# Mutating an antibody Fv against a DUF192 domain-containing protein

The target is a DUF192 domain-containing protein from candidate division MSBL1: MPMIVKNTGQILAEEIETADSFWSRFRGLMFKWSFEEGQALLFKFSKPRKFRIHTFFVFFSIDLVYLSKDFEVLEIKEKLSPWRLYKPSVEANYLLELPGGKVEKADLEEGDTLEFRKSESH

The starting Fv, with heavy (HC) and light (LC) chains each numbered sequentially: VH: QITLKESGPTLVKPTQTLTLTCTFSGFSLDDDMVFVSWIRQPPGKALEWLALITGRDRKANNPSLKSRLTVTKDTSKNQVVLTMTNMDPVDTATYYCARFDIDDMSSYWGQGTLVTVSS VL: DIQMTQSPSSLSTSVGDRVTITCRASQGKGSWLAWYQQKPGKAPKLLIYEATKLQSGVASRFSGSGSGTDFTFTISSLQPEDVATYFCQQGHGSTFTFGQGTKLEIK

Here is the predicted structure of the unmutated complex.
Amino acid sequence: MPMIVKNTGQILAEEIETADSFWSRFRGLMFKWSFEEGQALLFKFSKPRKFRIHTFFVFFSIDLVYLSKDFEVLEIKEKLSPWRLYKPSVEANYLLELPGGKVEKADLEEGDTLEFRKSESH
Amino acid sequence: QITLKESGPTLVKPTQTLTLTCTFSGFSLDDDMVFVSWIRQPPGKALEWLALITGRDRKANNPSLKSRLTVTKDTSKNQVVLTMTNMDPVDTATYYCARFDIDDMSSYWGQGTLVTVSS
Amino acid sequence: DIQMTQSPSSLSTSVGDRVTITCRASQGKGSWLAWYQQKPGKAPKLLIYEATKLQSGVASRFSGSGSGTDFTFTISSLQPEDVATYFCQQGHGSTFTFGQGTKLEIK
Repeated sequence: MPMIVKNTGQILAEEIETADSFWSRFRGLMFKWSFEEGQALLFKFSKPRKFRIHTFFVFFSIDLVYLSKDFEVLEIKEKLSPWRLYKPSVEANYLLELPGGKVEKADLEEGDTLEFRKSESH
Repeated sequence: QITLKESGPTLVKPTQTLTLTCTFSGFSLDDDMVFVSWIRQPPGKALEWLALITGRDRKANNPSLKSRLTVTKDTSKNQVVLTMTNMDPVDTATYYCARFDIDDMSSYWGQGTLVTVSS
Repeated sequence: DIQMTQSPSSLSTSVGDRVTITCRASQGKGSWLAWYQQKPGKAPKLLIYEATKLQSGVASRFSGSGSGTDFTFTISSLQPEDVATYFCQQGHGSTFTFGQGTKLEIK
């Protein structure tokens, strides 16, 4: 089920891998060979938190999108390089990781709201 | 208090397999912000990174040695284990395990154990 | 293979002098660069990370600069307790590599 920008219909991701903070075996992006257009990694937290991210052993840049419980964009970090630590300034309920540059291509901004695209109904 | 201690044989013969255990306390190895690494230092020479393991069982080995190295953990025993095959006299070094927390860049090192490889 | 070229290999200078140590890395973009101090018989101590950031509890006379493949570690005013060997470390791809070290002495 794709994730889209609610106000514009822009597609952010078509293939979303979801991780819960309680599932300790989830590998994330460390040692992945690629992170392709249309892919995303979505972390869900049971409580709002400042979720820090590192890119040690990550081979490509990534975009970070921190989201409220209602999928409102709270903070964006574009093109985080490999071998870095990022500390967000906000608490969030979700973190969406996208291939580097996707935020710019989708014109995503803080304050936008995301949603899973649903089947049309009349 | 965070502590780490290396244990294992101090003398091995060429071609033997070395197994070293790092026993730690004062932290949990349960997420990817904390690395436990193995690093060695031959006498009078540079440090050489060997391998690491994270709390989510992510592993990396030094590419120049990767076929010789295995790193595993047992979180119920607070242990990380290094296995290094086909030991050679050039592998004589002090072997350290170390905890790196990339969240605050803190590091804690064991005291090290000298492993001598000779016939 | 990642290679680090550290220079000089040794340095003898006076208390109060400015000390400069350099590392050249074979891989630059998207890499980690750190500087360590190691005193005889002791484990290394991290001083500088991400090329320029001072670790907590480290004296402000230590600094790092540079980017890409060329990096510099500086002690602005050498103190007697700074006698040690200093190493750079690069992280890139799937590995870490240390420089061969610079032995710093006071004449």

Every structure and every effect on binding described here is computed, not measured.

1. What happens when HC p.Asp103Asn takes a negative charge out of CDR-H3? Prediction: binding stays about the same. HC Asp103 rests against target Arg52, forms a salt bridge with it and makes a backbone hydrogen bond to target Lys87. Asparagine only grazes that arginine, while LC Glu50 gains a hydrogen bond to the backbone of target Leu85, which may offset the losses. The starting design remains the template, the best design so far, on which each step builds.

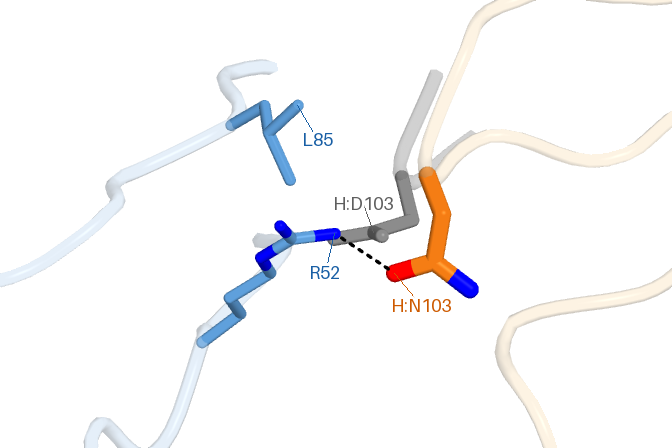
HC p.Asp103Asn beside target Arg52 and Leu85, with the old side chain gray, the new one orange and target residues blue. Each close-up shows one of several predicted models, with close polar atoms joined by dashes; some don't hold up in repeat predictions, and the text doesn't count them.

2. How does LC p.Gly30Ser/p.Gly91Met, which adds side chains in CDR-L1 and CDR-L3, affect binding? Prediction: the pair impairs it. Both glycines lightly touch target Trp83, and LC Gly30 also brushes target Pro82. The variant cannot be placed reliably on the target, so there are no new contacts to show which mutation is responsible. Neither is kept.

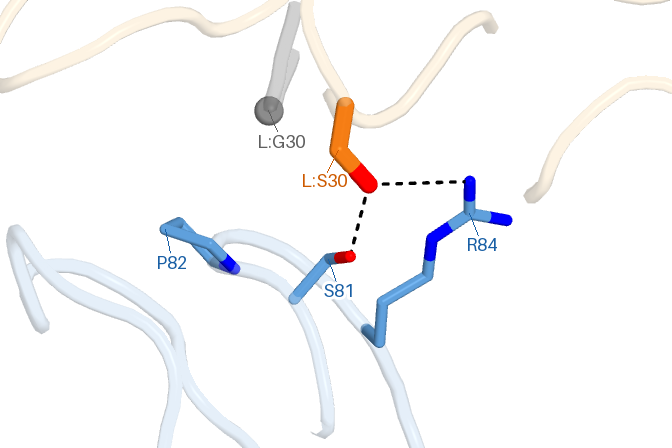
LC p.Gly30Ser with target Ser81, Pro82 and Arg84.

3. What about HC p.Val34Ile/LC p.Gly30Trp, a mutation in the first CDR of each chain? Prediction: together they improve binding. HC position 34 makes no lasting target contact with either side chain. At LC position 30, where glycine only skimmed the surface, tryptophan lies against target Phe59, Phe60 and Pro82. Elsewhere, HC Arg58 loses a hydrogen bond to the backbone of target Phe26. A broad indole covering a hydrophobic patch is a plausible source of the gain, although this step does not separate the two mutations. Both enter the template.

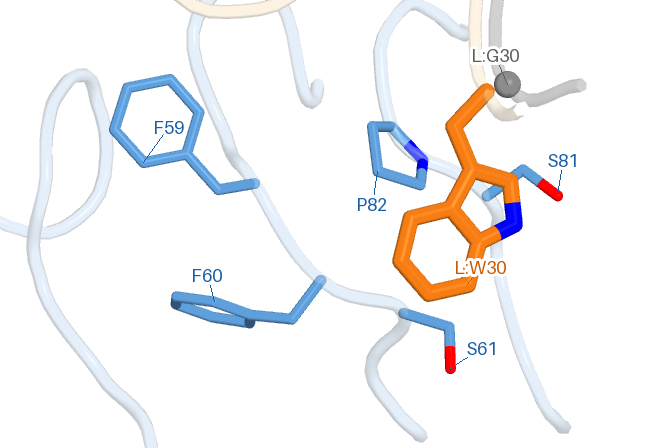
LC p.Gly30Trp with target Phe59, Phe60, Ser61, Ser81 and Pro82.

4. What does HC p.Arg58Phe do in CDR-H2? Prediction: this mutation greatly impairs binding. In the template, HC Arg58 leans on target Met30, whereas phenylalanine yields no dependable model of the complex. Arginine combines a flexible stem with a charged tip that donates hydrogen bonds, and a rigid ring probably cannot replace that combination. The arginine stays.

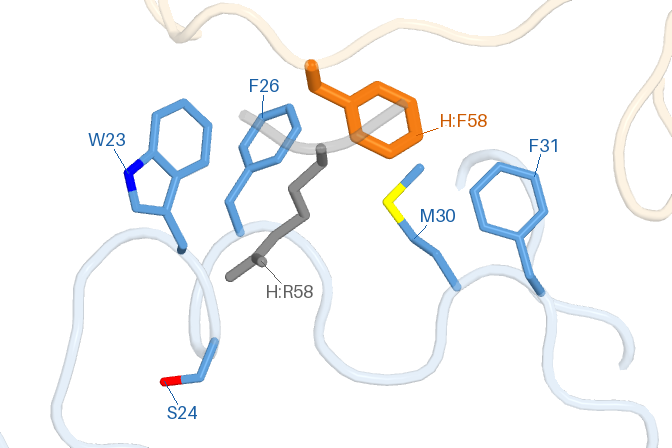
HC p.Arg58Phe with target Trp23, Ser24, Phe26, Met30 and Phe31.

5. How does CDR-L3 respond to LC p.Gly91Trp/p.Gly93Trp? Prediction: binding is severely impaired. Both glycines sit just within reach of target Trp83, and LC Gly93 also grazes target Phe57 and Phe59. The variant's position on the target is uncertain. Two indoles may crowd this space, or the loop may need glycine's backbone freedom, but neither mutation can be singled out. The template is unchanged.

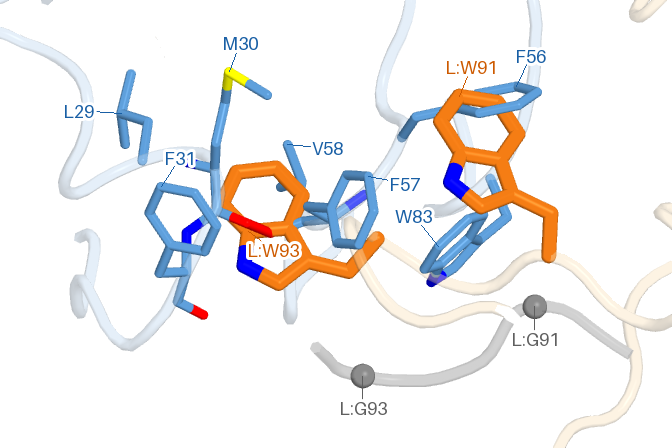
LC p.Gly91Trp/p.Gly93Trp laid onto the earlier design's pose, with target residues including Phe31, Phe56, Phe57 and Trp83.

6. What follows from HC p.Arg56Ile/p.Asp57Glu in CDR-H2? Prediction: there is little change in binding. HC Arg56 has no persistent target contact in the template, and isoleucine merely brushes target Arg25 and Phe26. HC Asp57 has a faint contact with target Arg27 that glutamate lacks. HC Asp32 gains a hydrogen bond to target His54, but the mutated positions themselves seem too peripheral to matter much. The pair is set aside.

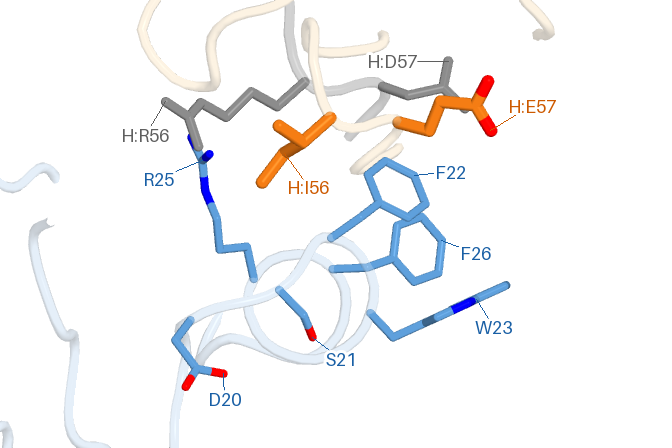
HC p.Arg56Ile/p.Asp57Glu with target residues including Trp23, Arg25 and Phe26.

7. What if HC p.Met33Phe puts a ring into CDR-H1? Prediction: binding improves. Methionine contacts target Arg52 and His54 in the template, and phenylalanine extends this to target Ile53 and Leu85, although LC Phe96 loses contact with target Phe56. The flat, stiff ring probably covers this partly polar, partly aliphatic surface more steadily than a flexible chain does. HC Phe33 is carried forward.

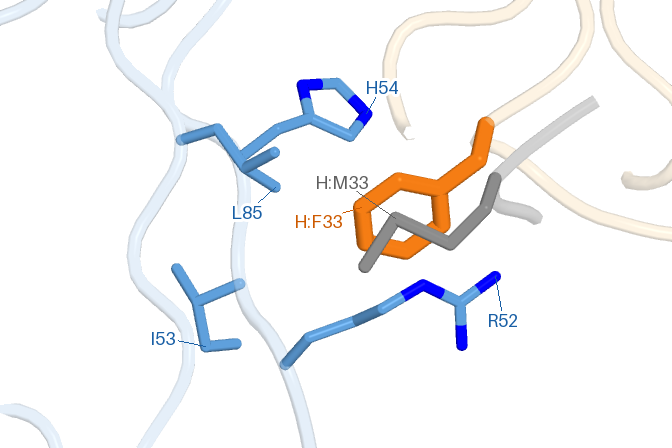
HC p.Met33Phe with target Arg52, Ile53, His54 and Leu85.

8. Next door, what is the effect of removing a side chain with HC p.Asp32Gly? Prediction: the mutation impairs binding. Glycine keeps the backbone hydrogen bond to target His54, and the LC even gains contacts with target Phe56, Trp83 and Leu85, so the contacts do not explain the result. Aspartate's charge may suit this arginine-rich site, or its side chain may steady the loop. The template keeps HC Asp32.

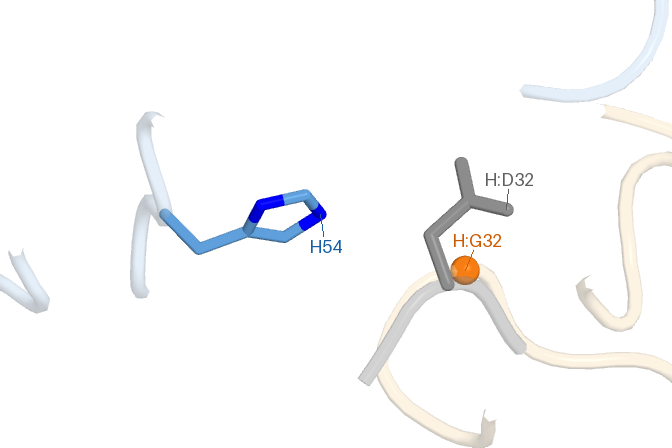
HC p.Asp32Gly with target His54.

9. How does a hydrophobic residue fare there, in HC p.Asp32Leu? Prediction: leucine also impairs binding. It settles against target Phe51, but the backbone hydrogen bond to target His54 disappears. The LC gains the same contacts as in the previous step. Since glycine keeps that bond and still falls short, the shared problem is probably the missing aspartate side chain. Leucine is not adopted.

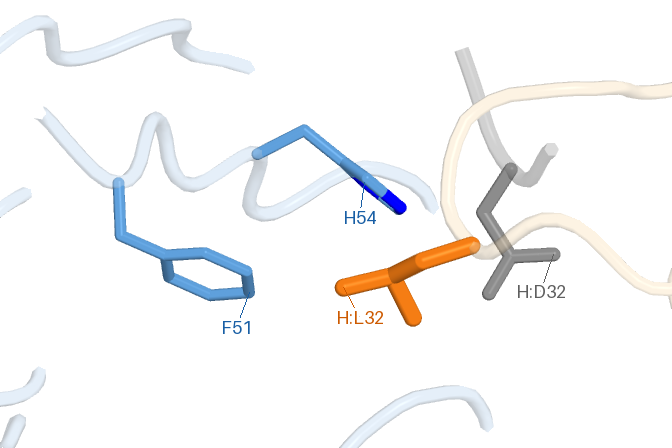
HC p.Asp32Leu with target Phe51 and His54.

10. What comes of trading a ring for a branched side chain in HC p.Phe33Val? Prediction: binding is strongly impaired. Phenylalanine spans target Arg52, Ile53, His54 and Leu85, whereas valine holds no stable target contact. Neighbouring HC Asp32 also loses its backbone hydrogen bond to target His54, and new hydrogen bonds from HC Asp103 and LC Glu50 do not compensate. Hydrophobic character without reach appears insufficient here, and phenylalanine is retained.

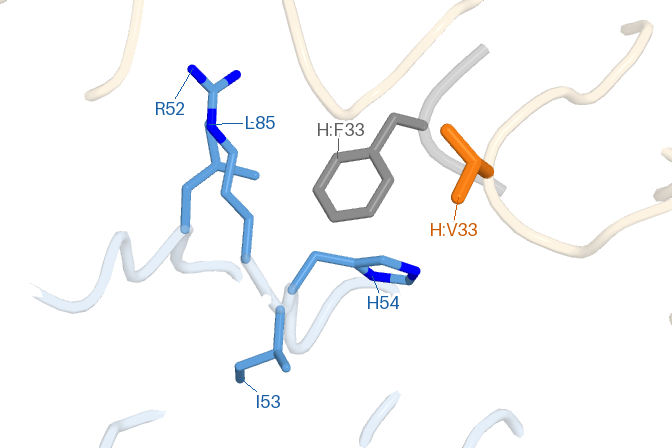
HC p.Phe33Val with target Arg52, Ile53, His54 and Leu85.

11. What happens when HC p.Phe35Arg/p.Arg58Ser changes CDR-H1 and CDR-H2 together? Prediction: the combination impairs binding by a wide margin. HC Phe35 nestles among target Met30, His54, Phe56 and Phe57, while HC Arg58 lies along target Arg27 and Met30. No trustworthy arrangement emerges for the variant. Burying a charge among aromatic rings could be costly, as could shortening the arginine to serine, but their shares are unknown. Both mutations are discarded.

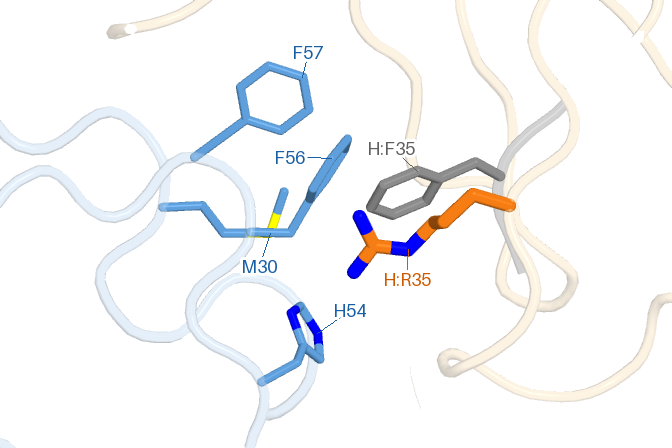
HC p.Phe35Arg with target Met30, His54, Phe56 and Phe57.

12. What does a small polar residue do in HC p.Phe33Thr? Prediction: it impairs binding. Like valine, threonine maintains none of the ring's contacts with target Arg52, Ile53, His54 and Leu85. HC Asp103 also loses its salt bridge to target Arg52, while the LC picks up contacts with target Trp83 and Leu85. Short reach again seems the likely cause, and the template stands.

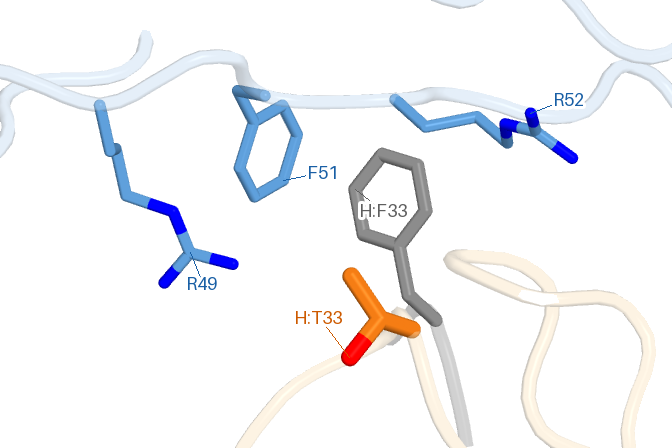
HC p.Phe33Thr, with the old binder laid onto the new pose, beside target Arg49, Phe51 and Arg52.

13. Where does HC p.Asp32Asn/p.Asp57Trp, which replaces two acidic residues, leave the design? Prediction: binding is impaired. HC Asn32 preserves the backbone hydrogen bond to target His54. HC Trp57 rests on target Arg25, where aspartate only brushed target Arg27, and HC Phe35 loses contact with target Met30. A preference for negative charge at HC position 32 would fit the glycine, leucine and asparagine results alike, though the tryptophan may contribute here. Neither mutation goes forward.

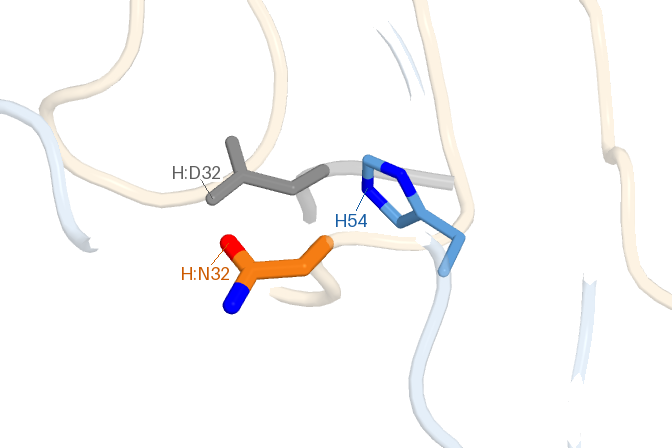
HC p.Asp32Asn with target His54.

14. What if HC p.Ser107Asp adds a negative charge to CDR-H3? Prediction: this improves binding. Neither serine nor aspartate is in steady contact with the target, so direct contacts give no explanation. Elsewhere, HC Asp32 now meets target Met30, LC Trp30 reaches target Ser61 and LC Ser94 meets target Phe31, while HC Phe35 parts from target His54. The aspartate may adjust the loop or attract the basic site from a distance. It joins the template.

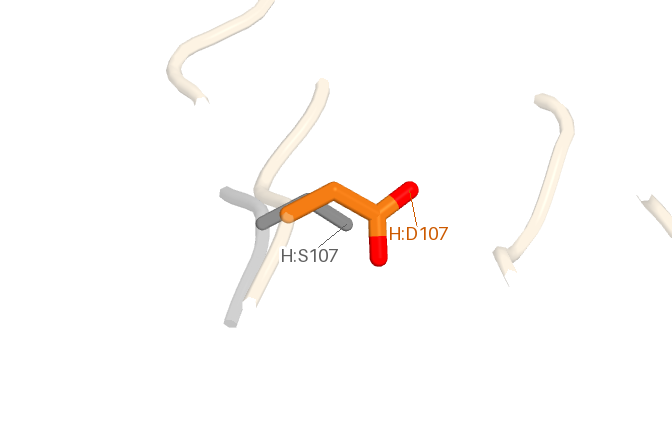
HC p.Ser107Asp, with no target residue close enough to be drawn.

15. And what if LC p.Trp30Glu adds a negative charge to CDR-L1? Prediction: the exchange greatly impairs binding. Tryptophan covers target Phe59, Phe60, Ser61 and Pro82, of which glutamate keeps only the proline. Among other shifts, HC Phe33 loses target Leu85, and HC Asp32 and HC Phe35 both lose target Met30. A carboxylate is probably a poor partner for this hydrophobic patch, however basic the wider site. LC Trp30 remains.

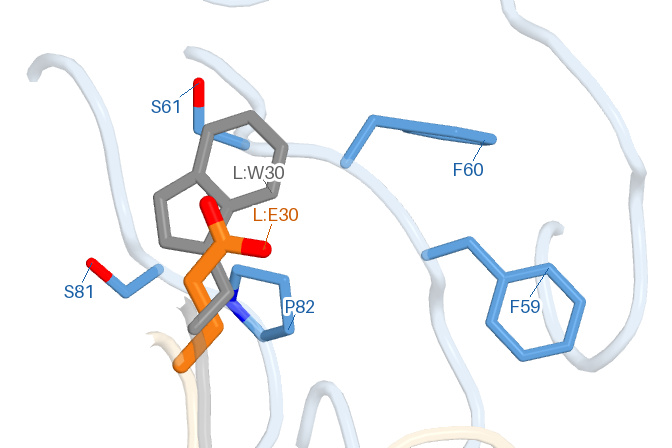
LC p.Trp30Glu with target Phe59, Phe60, Ser61, Ser81 and Pro82.

The best design overall is the template from step 14, carrying HC p.Met33Phe/p.Val34Ile/p.Ser107Asp and LC p.Gly30Trp. Together these mutations are predicted to improve binding greatly over the start, and the interface is modelled with confidence.

Its sequence: VH: QITLKESGPTLVKPTQTLTLTCTFSGFSLDDDFIFVSWIRQPPGKALEWLALITGRDRKANNPSLKSRLTVTKDTSKNQVVLTMTNMDPVDTATYYCARFDIDDMSDYWGQGTLVTVSS VL: DIQMTQSPSSLSTSVGDRVTITCRASQGKWSWLAWYQQKPGKAPKLLIYEATKLQSGVASRFSGSGSGTDFTFTISSLQPEDVATYFCQQGHGSTFTFGQGTKLEIK

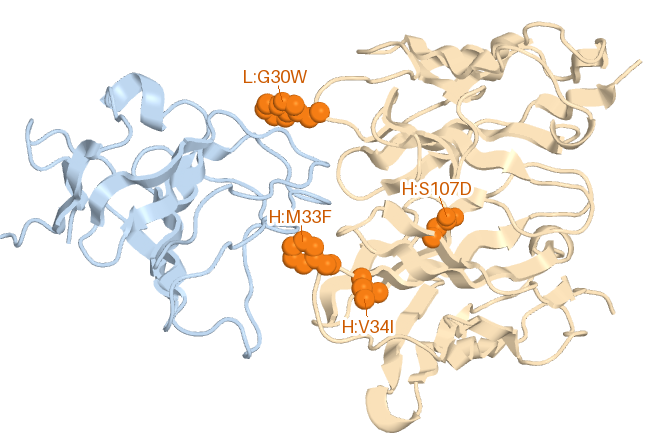
The whole final complex, with the target pale blue, the binder pale orange and side chains that differ from the start as orange spheres.

What, then, does this target want from a binder? The predictions favor large aromatic side chains where there is a surface to cover: LC Trp30 on target Phe59, Phe60 and Pro82, and HC Phe33 across target Arg52, Ile53, His54 and Leu85. Alongside them, HC Phe35, LC Trp32 and LC Phe96 meet the aromatic cluster of target Phe56, Phe57 and Trp83, although none of these three is tested alone.

Around that core, the predictions favor arginine at HC position 58, lying along target Arg27, Met30 and Phe31 and hydrogen bonding to the target backbone. They also favor aspartate at HC positions 32 and 107, the latter apparently acting indirectly. HC positions 56, 57 and 103 tolerate the mutations of steps 1 and 6. The predictions argue against short side chains at HC position 33, phenylalanine at HC position 58 and glutamate at LC position 30. On the weaker evidence of paired mutations, they also discourage arginine at HC position 35 and added bulk at LC Gly91 and LC Gly93.